User: The target is an SRPBCC family protein from the Terrabacteria group.

Target sequence: MAGFTLTEWIPRAPHEVFDFITTPGNAPTVMESVQSMVQTTDGPIGVGTRFRETRLMRGKQEHADLEVVDFEANALYAVKNVTEGFVTVYRYSFRPEADGTRVDLVCEVTTSGAKRLMLPLVVAAVKKEDGDHLVKLKQALQT

Starting antibody Fv, numbered sequentially along each chain: VH: QVQLVQSGAEVKKPGASVKVSCKAFGYTFTDYGYHWVRQAPGQGLEWVGWIDPKFGSTNYAQKFQGRVTMTRDTSISTAYMELSRLRSDDTAVYYCARQEGYRLAFDIWGQGTMVTVSS VL: DIQMTQSPSSVSASVGDRVTIACRASESIGNDLNWYQQRPGKAPQLLIYAASKLASGVPSRFSGSGSGTDFTLTINSLQPEDFATYYCQQYEGVPLTFGGGTKLEIK

A model of the two together, with the target as the first chain:
């Protein structure tokens, strides 16, 4: 499967980091191109929660629908997008490490058929947009 | 302005080679895939192959395997197609086309390059 | 290889008519189908992607439908500028393949 991995140590407790990243209003501060992220389902965040994400991509607004596919308080968080036959999953893990939190992000992109020719380009594009995501998360939480 | 600009028409003899260029303007060249599609006079469209300019990976239609080479020069935002051992039925307009993001659709096409193979 | 068969090969119609062009795949391609318009002497232009989605700037009189093996391009209220050849193209399999084209002549 095509994708990339990020890792970062953040000097905050796991619940602080987890609550920050799972609050959709914080998405613009930690992802360069995101203009907004709004929950579209009722109730507290958990598996099956959906969001509408708006990004500025190459000068154009693009919308994406996201679905939470894994959720364990203070430990695991995963969101899925399906766009034009490509499935992108971001999987976060949070674990205590020293006086802070080790955050790992695994991005996986899958598709079928001739669209597989595009996988390296799609992964490169996603990494270009979000490759500094955990660095920005650390910066946002160091206030 | 987003566009693809191709090199000019070529007249070749059978057995020769031709190299067609396709220069990108107005966007980041390596963010897209590039396909080559040809059209013989009065005929339909035929896919020749594809190049990923970021990694240089290629995929060619079996019909052209062994005669076509697709390359790129990222420093000048240009894709190339070279076709060797030309024969008269290679006479066609050769188009380069940009592959839109993660949509496998050709949203920007070059103006085409007429390659004429005649003895 | 996935073969794409278009019908009819040509059609004559009047301004204001509704025109339907068919495209059939030799095996299921889901909705992995694009439509292109090519005016005489010009490069093709994308009309429809993913079987039914209008490309940017394409007039709403164009529509696409179908899935699996059978697909249709429809032009409602034909205009003089619609004189062109129309091609379908599948992207389910490699090599990418085009239909043989349908030439639309306006009376």
């Amino acid at each position: 499967m095509a994708g990339f991995t990020l890792t970062e140590w953040i000097p905050r407790a796991p619940h602080e980091v987890f609550d920050f990243i799972t609050t959709p209003g914080n998405a613009p501060t930690v992802m360069e191109s995101v203009q907004s992220m709004v929950q579209t389902t009722d109730g507290p965040i958990g598996v099956g929660t959906r969001f509408r994400e708006t990004r500025l991509m190459r000068g154009k607004q693009e919308h994406a629908d996201l679905e939470v596919v894994d959720f364990e308080a203070n430990a695991l968080y995963a969101v899925k997008n399906v766009t034009e036959g490509f499935v992108t999953v971001y999987r976060y893990s949070f674990r205590p490490e020293a006086d802070g939190t080790r955050v790992d992000l695994v991005c996986e992109v899958t598709t079928s058929g001739a669209k597989r020719l595009m996988l390296p380009l799609v992964v490169a594009a996603v990494k270009k947009e979000d490759g500094d995501h955990l660095v920005k998360l650390k910066q946002a939480l160091q206030t | 302005q987003v566009q693809l600009v191709q090199s000019g028409a070529e007249v070749k003899k059978p057995g020769a080679s031709v190299k067609v260029s396709c220069k990108a303007f107005g966007y980041t060249f390596t963010d897209y895939g590039y396909h080559w599609v040809r059209q013989a006079p009065g005929q339909g469209l035929e896919w020749v192959g594809w190049i990923d300019p970021k990694f240089g990976s290629t995929n060619y239609a079996q019909k052209f395997q062994g005669r076509v080479t697709m390359t790129r020069d990222t420093s000048i935002s240009t894709a190339y197609m070279e076709l060797s051992r030309l024969r008269s039925d290679d006479t066609a307009v050769y188009y380069c086309a940009r592959q839109e993001g993660y949509r496998l659709a050709f949203d920007i096409w070059g103006q085409g390059t007429m390659v004429t193979v005649s003895s | 290889d996935i073969q794409m068969t278009q019908s009819p090969s040509s059609v004559s119609a009047s301004v204001g008519d509704r025109v339907t062009i068919a495209c059939r795949a030799s095996e299921s391609i889901g909705n992995d189908l694009n439509w292109y318009q090519q005016r005489p002497g010009k490069a093709p232009q994308l009309l429809i992607y993913a079987a039914s989605k209008l490309a940017s700037g394409v007039p709403s009189r164009f529509s696409g439908s179908g899935s699996g093996t059978d697909f249709t391009l429809t032009i409602n209220s034909l205009q003089p500028e619609d004189f062109a050849t129309y091609y379908c193209q599948q992207y389910e399999g490699v090599p990418l393949t085009f239909g043989g084209g349908t030439k639309l002549e306006i009376k």

All structures and binding outcomes here are computed predictions, not measurements. What does VH G33K do?

Advisor: It is expected to hurt, so the starting design remains the current lead. VH Gly33, in CDR-H1, only grazes target Leu121, and with lysine there the antibody cannot be placed reliably on the target. A long, charged side chain may not fit beside that hydrophobic helix residue.

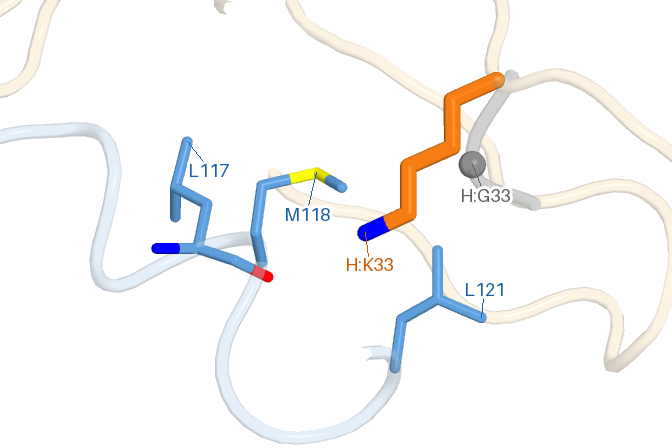
VH G33K is shown with the old residue in gray, the new one in orange, and target Leu117, Met118 and Leu121 in blue. These views use one predicted model apiece and draw its polar contacts as dashes; the text follows the consensus of the predictions, so the two can differ.

User: What about VL D32Y?

Advisor: Predicted affinity is about the same, and the edit is not kept. In CDR-L1, Asp32 forms a salt bridge with target Lys115, whereas tyrosine rests against that lysine. Elsewhere, VH Tyr32 loses its hydrogen bond to target Arg58, and VH Arg103 stops packing against target Glu84. The new packing may offset these losses.

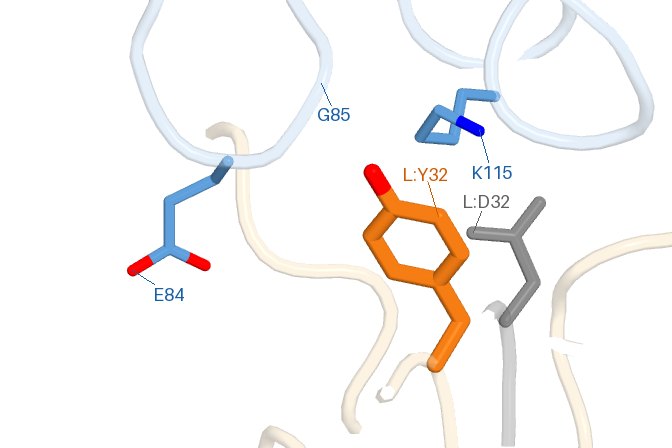
VL D32Y is shown with target Glu84, Gly85 and Lys115.

User: How does VH T28W fare?

Advisor: The mutant ranks level with the current lead, which stays. Neither threonine nor tryptophan at this CDR-H1 position makes lasting contact with the target, so the large ring apparently has nothing to cover.

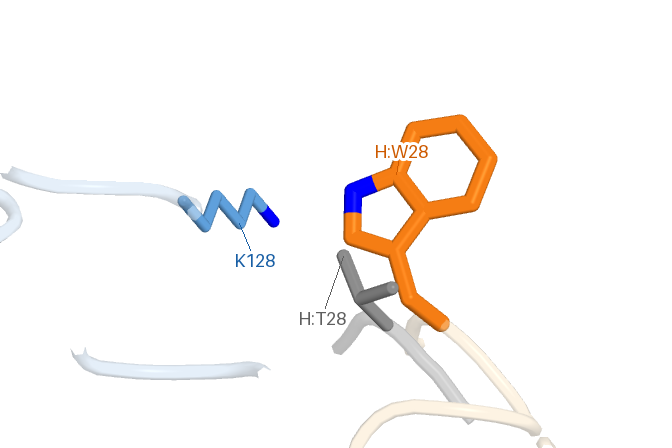
VH T28W is shown with target Lys128.

User: And VH Q99Y/Y102N?

Advisor: This pair is expected to reduce affinity and is dropped. In the current lead's CDR-H3, Gln99 lies against target Met118, and Tyr102 against target Glu84 and Val122. The mutant has no dependable binding geometry. Crowding at VH position 99 or loss of the ring at VH position 102 could be responsible, but their effects cannot be separated.

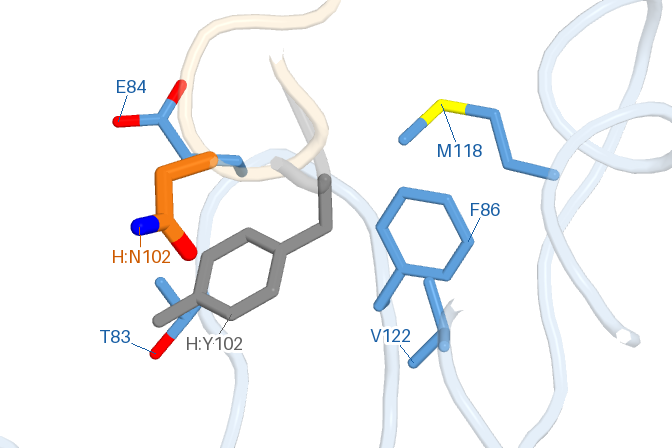
VH Y102N, overlaid on the earlier design's pose, is shown with target Thr83, Glu84, Phe86, Met118 and Val122.

User: What happens with VH G33S?

Advisor: Predicted affinity hardly moves, so glycine stays. Serine brushes target Leu121 just as glycine does. VH Tyr102 gains contact with target Met118, but VH Asp31 loses its salt bridge to target Lys128, VH Tyr32 its hydrogen bond to target Arg58, and VH Lys54 its contact with target Ala124. Set beside the lysine result, this suggests there is room only for a small residue.

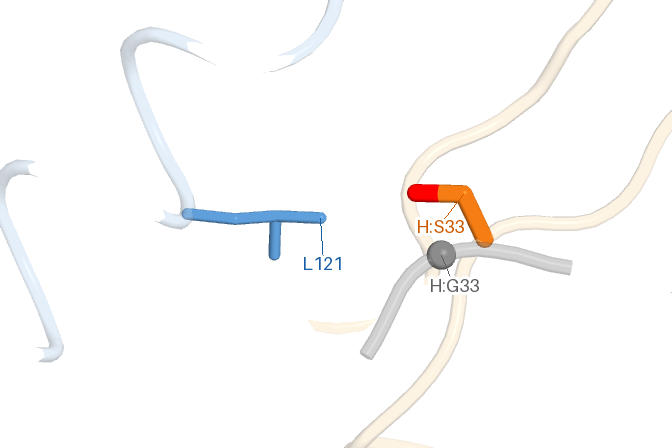
VH G33S is shown with target Leu121.

User: What does VH G101L do?

Advisor: Predicted affinity increases greatly, and this mutant becomes the current lead. Gly101 in CDR-H3 only skims target Met118, while leucine settles against target Leu121 and Val122. Its branched, nonpolar side chain suits this hydrophobic helix face and probably buries surface that glycine leaves uncovered.

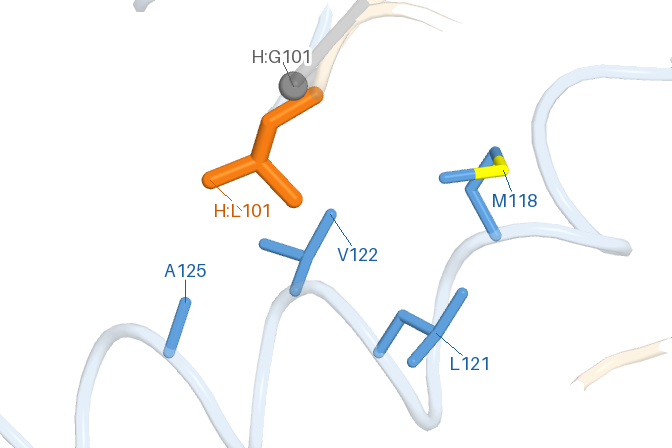
VH G101L is shown with target Met118, Leu121, Val122 and Ala125.

User: How about VH W50I/VL Y49K?

Advisor: The ranking is essentially unchanged, and neither edit is carried forward. Isoleucine in CDR-H2 contacts target Leu117 as tryptophan does, so a smaller hydrophobic residue may be enough. In the VL framework, Tyr49 has only a glancing contact with target Glu84, and lysine finds no stable partner despite its complementary charge.

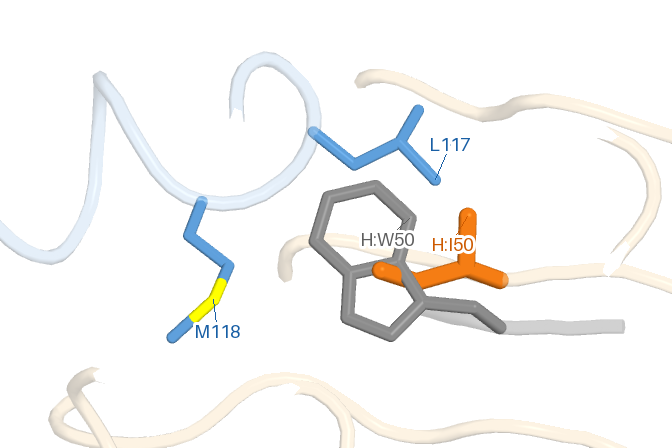
VH W50I is shown with target Leu117 and Met118.

User: And VH G33R/Y102L?

Advisor: The mutant ranks far lower and is discarded. In the current lead, VH Gly33 sits at the edge of target Leu121, and VH Tyr102 spreads across target Thr83, Glu84, Phe86 and Val122. The mutant's placement is too uncertain to read contacts from. Arginine may be too bulky, as lysine seems to be, and leucine may cover less than the ring does, but neither edit can be blamed alone.

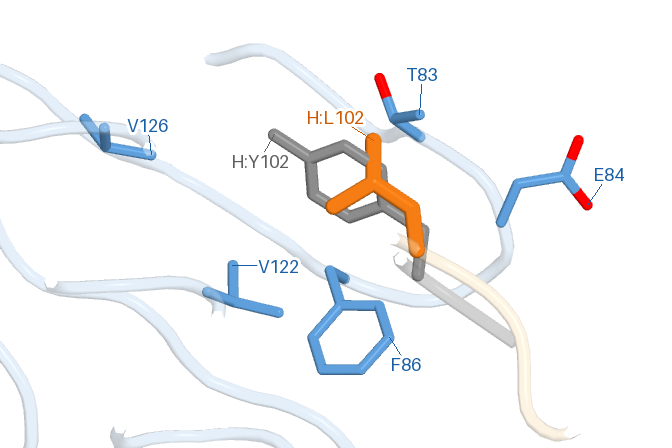
VH Y102L, overlaid on the earlier design's pose, is shown with target Thr83, Glu84, Phe86, Val122 and Val126.

User: What comes of VH F55D/L101F?

Advisor: The modelled interface deteriorates, so the current lead stands. Phe55 in CDR-H2 covers target Pro120 and Ala124, and aspartate gives up both. At VH position 101, phenylalanine keeps target Leu121 but trades target Val122 for Ala125. A charge probably suits this nonpolar patch poorly, though the bulkier CDR-H3 residue could also contribute.

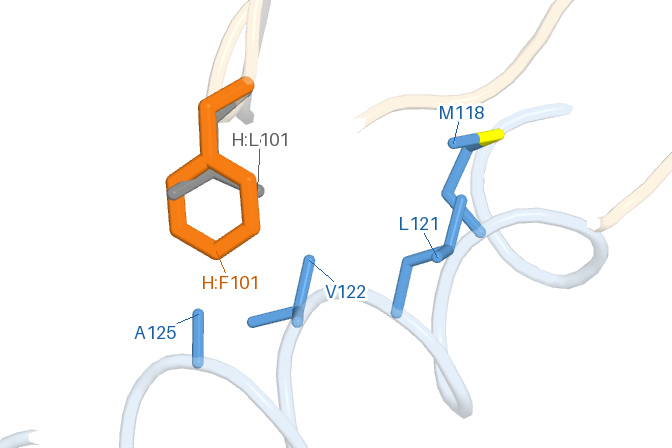
VH L101F is shown with target Met118, Leu121, Val122 and Ala125.

User: What about VL G30D?

Advisor: It is expected neither to help nor to hurt, and is left out. This CDR-L1 position has no persistent contact with the target as glycine or as aspartate, so the added charge appears to go unused.

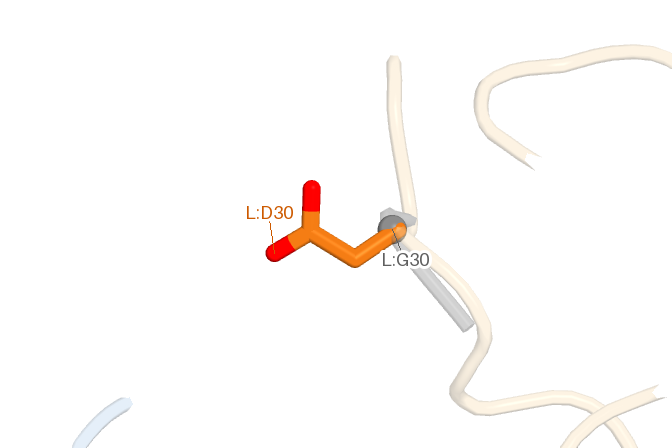
VL G30D is shown with no target residue near enough to draw.

User: How does VL Y49R fare?

Advisor: Predicted affinity holds steady, and tyrosine stays. Arginine turns a marginal contact with target Glu84 into a salt bridge, so the contacts alone do not explain the result. That glutamate already pairs with VH Arg103 and VL Lys53 in the starting design, and another positive charge may add little.

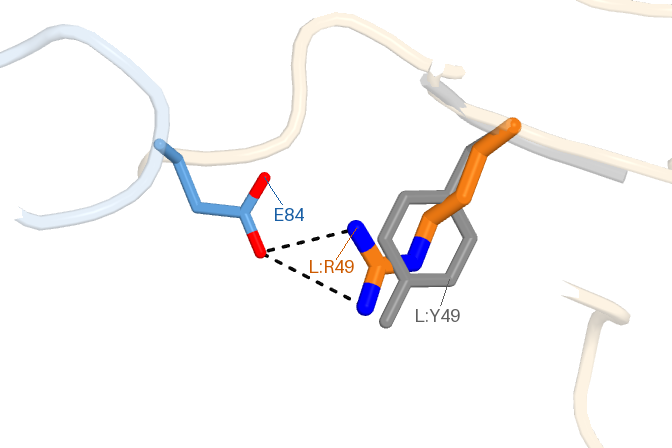
VL Y49R is shown with target Glu84.

User: And VL D32E/G93S?

Advisor: The pair is expected to enhance affinity, and both edits join VH G101L in the current lead. VL Glu32 keeps the salt bridge that aspartate makes with target Lys115, and Ser93 in CDR-L3 grazes target Ala114 as glycine does. These unchanged contacts do not explain the gain. Glutamate might reach the lysine more comfortably, or serine might steady the loop, but neither edit is assessed alone.

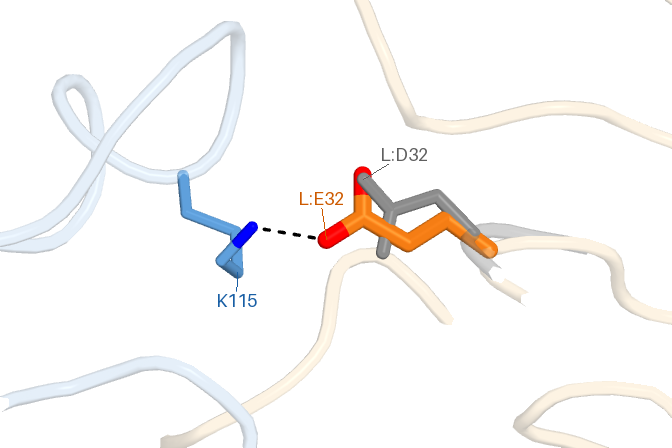
VL D32E is shown with target Lys115.

User: What does VH K54A do?

Advisor: Predicted affinity decreases, so lysine is retained. Lys54 in CDR-H2 lies along target Leu121 and Ala124, while alanine makes no lasting contact. Lysine's long hydrocarbon stem probably supplies nonpolar packing that a methyl group is too short to provide.

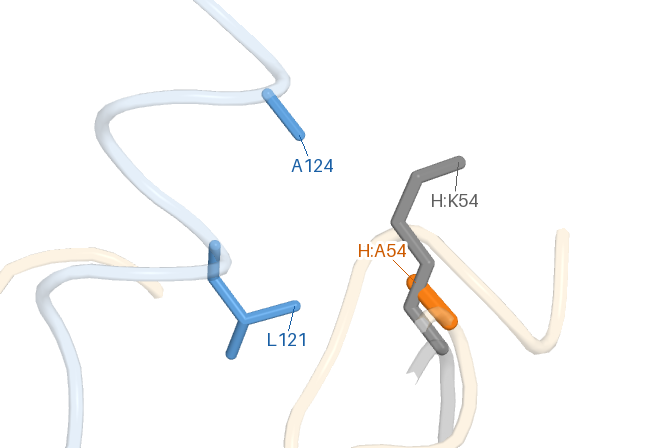
VH K54A is shown with target Leu121 and Ala124.

User: What happens with VH Q99N?

Advisor: The modelled interface improves, making this mutant the current lead. Asparagine contacts target Met118 as glutamine does, and VH Trp50 now reaches that methionine too. Shortening the side chain by one methylene while keeping the amide may let its neighbours close in more snugly.

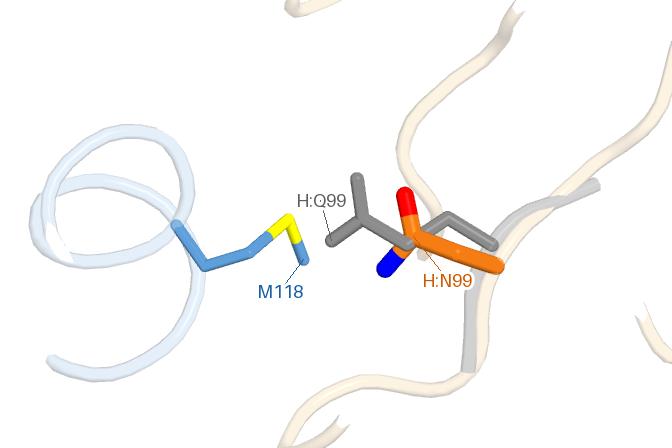
VH Q99N is shown with target Met118.

User: How about VH S57T?

Advisor: It ranks about the same and is not adopted. Neither serine nor threonine at this CDR-H2 position engages the target consistently, which probably explains why the extra methyl group matters so little.

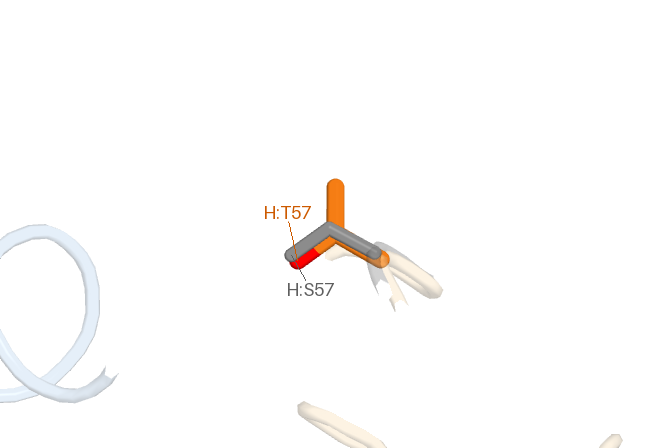
VH S57T is shown with no target residue near enough to draw.

User: Which design ranks highest overall?

Advisor: The one carrying VH Q99N/G101L and VL D32E/G93S. It ranks far higher than the starting design, and its interface is predicted with confidence.

Its sequence: VH: QVQLVQSGAEVKKPGASVKVSCKAFGYTFTDYGYHWVRQAPGQGLEWVGWIDPKFGSTNYAQKFQGRVTMTRDTSISTAYMELSRLRSDDTAVYYCARNELYRLAFDIWGQGTMVTVSS VL: DIQMTQSPSSVSASVGDRVTIACRASESIGNELNWYQQRPGKAPQLLIYAASKLASGVPSRFSGSGSGTDFTLTINSLQPEDFATYYCQQYESVPLTFGGGTKLEIK

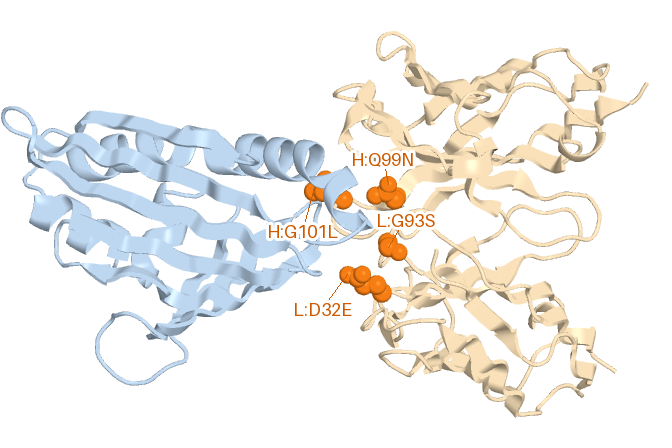
The whole final complex is shown with the target in pale blue, the binder in pale orange, and side chains that differ from the start as orange spheres.

User: What does this target want from a binder?

Advisor: The predictions favor close nonpolar coverage of the target's helical surface from Ala114 to Ala125. The clearest preference is for leucine over glycine at VH position 101, where it meets target Leu121, Val122 and Ala125. Target Met118 is enclosed by the short amide of VH Asn99 and by hydrophobic VH Trp50 and Leu104. The long stem of VH Lys54 covers target Leu121 and Ala124, the ring of VH Phe55 meets target Pro120, and aromatic VH Tyr102 spans target Glu84, Phe86 and Val122.

Around that core, the models favor complementary polar groups. VL Glu32, whose benefit is seen only together with VL Ser93, pairs with target Lys115. VH Arg103 and VL Lys53 pair with target Glu84, VH Asp31 and Tyr32 engage target Arg58, and VL Glu92 makes a backbone hydrogen bond with target Ala114.

The predictions argue against a long, positively charged residue at VH position 33 and against trimming VH Lys54 to alanine. Replacing VH Tyr102 also looks risky, as do VH Q99Y, F55D and L101F, though that evidence comes only from paired edits. Little is expected from another positive charge near target Glu84, or from edits at positions that miss the target, such as VH 28, VH 57 and VL 30.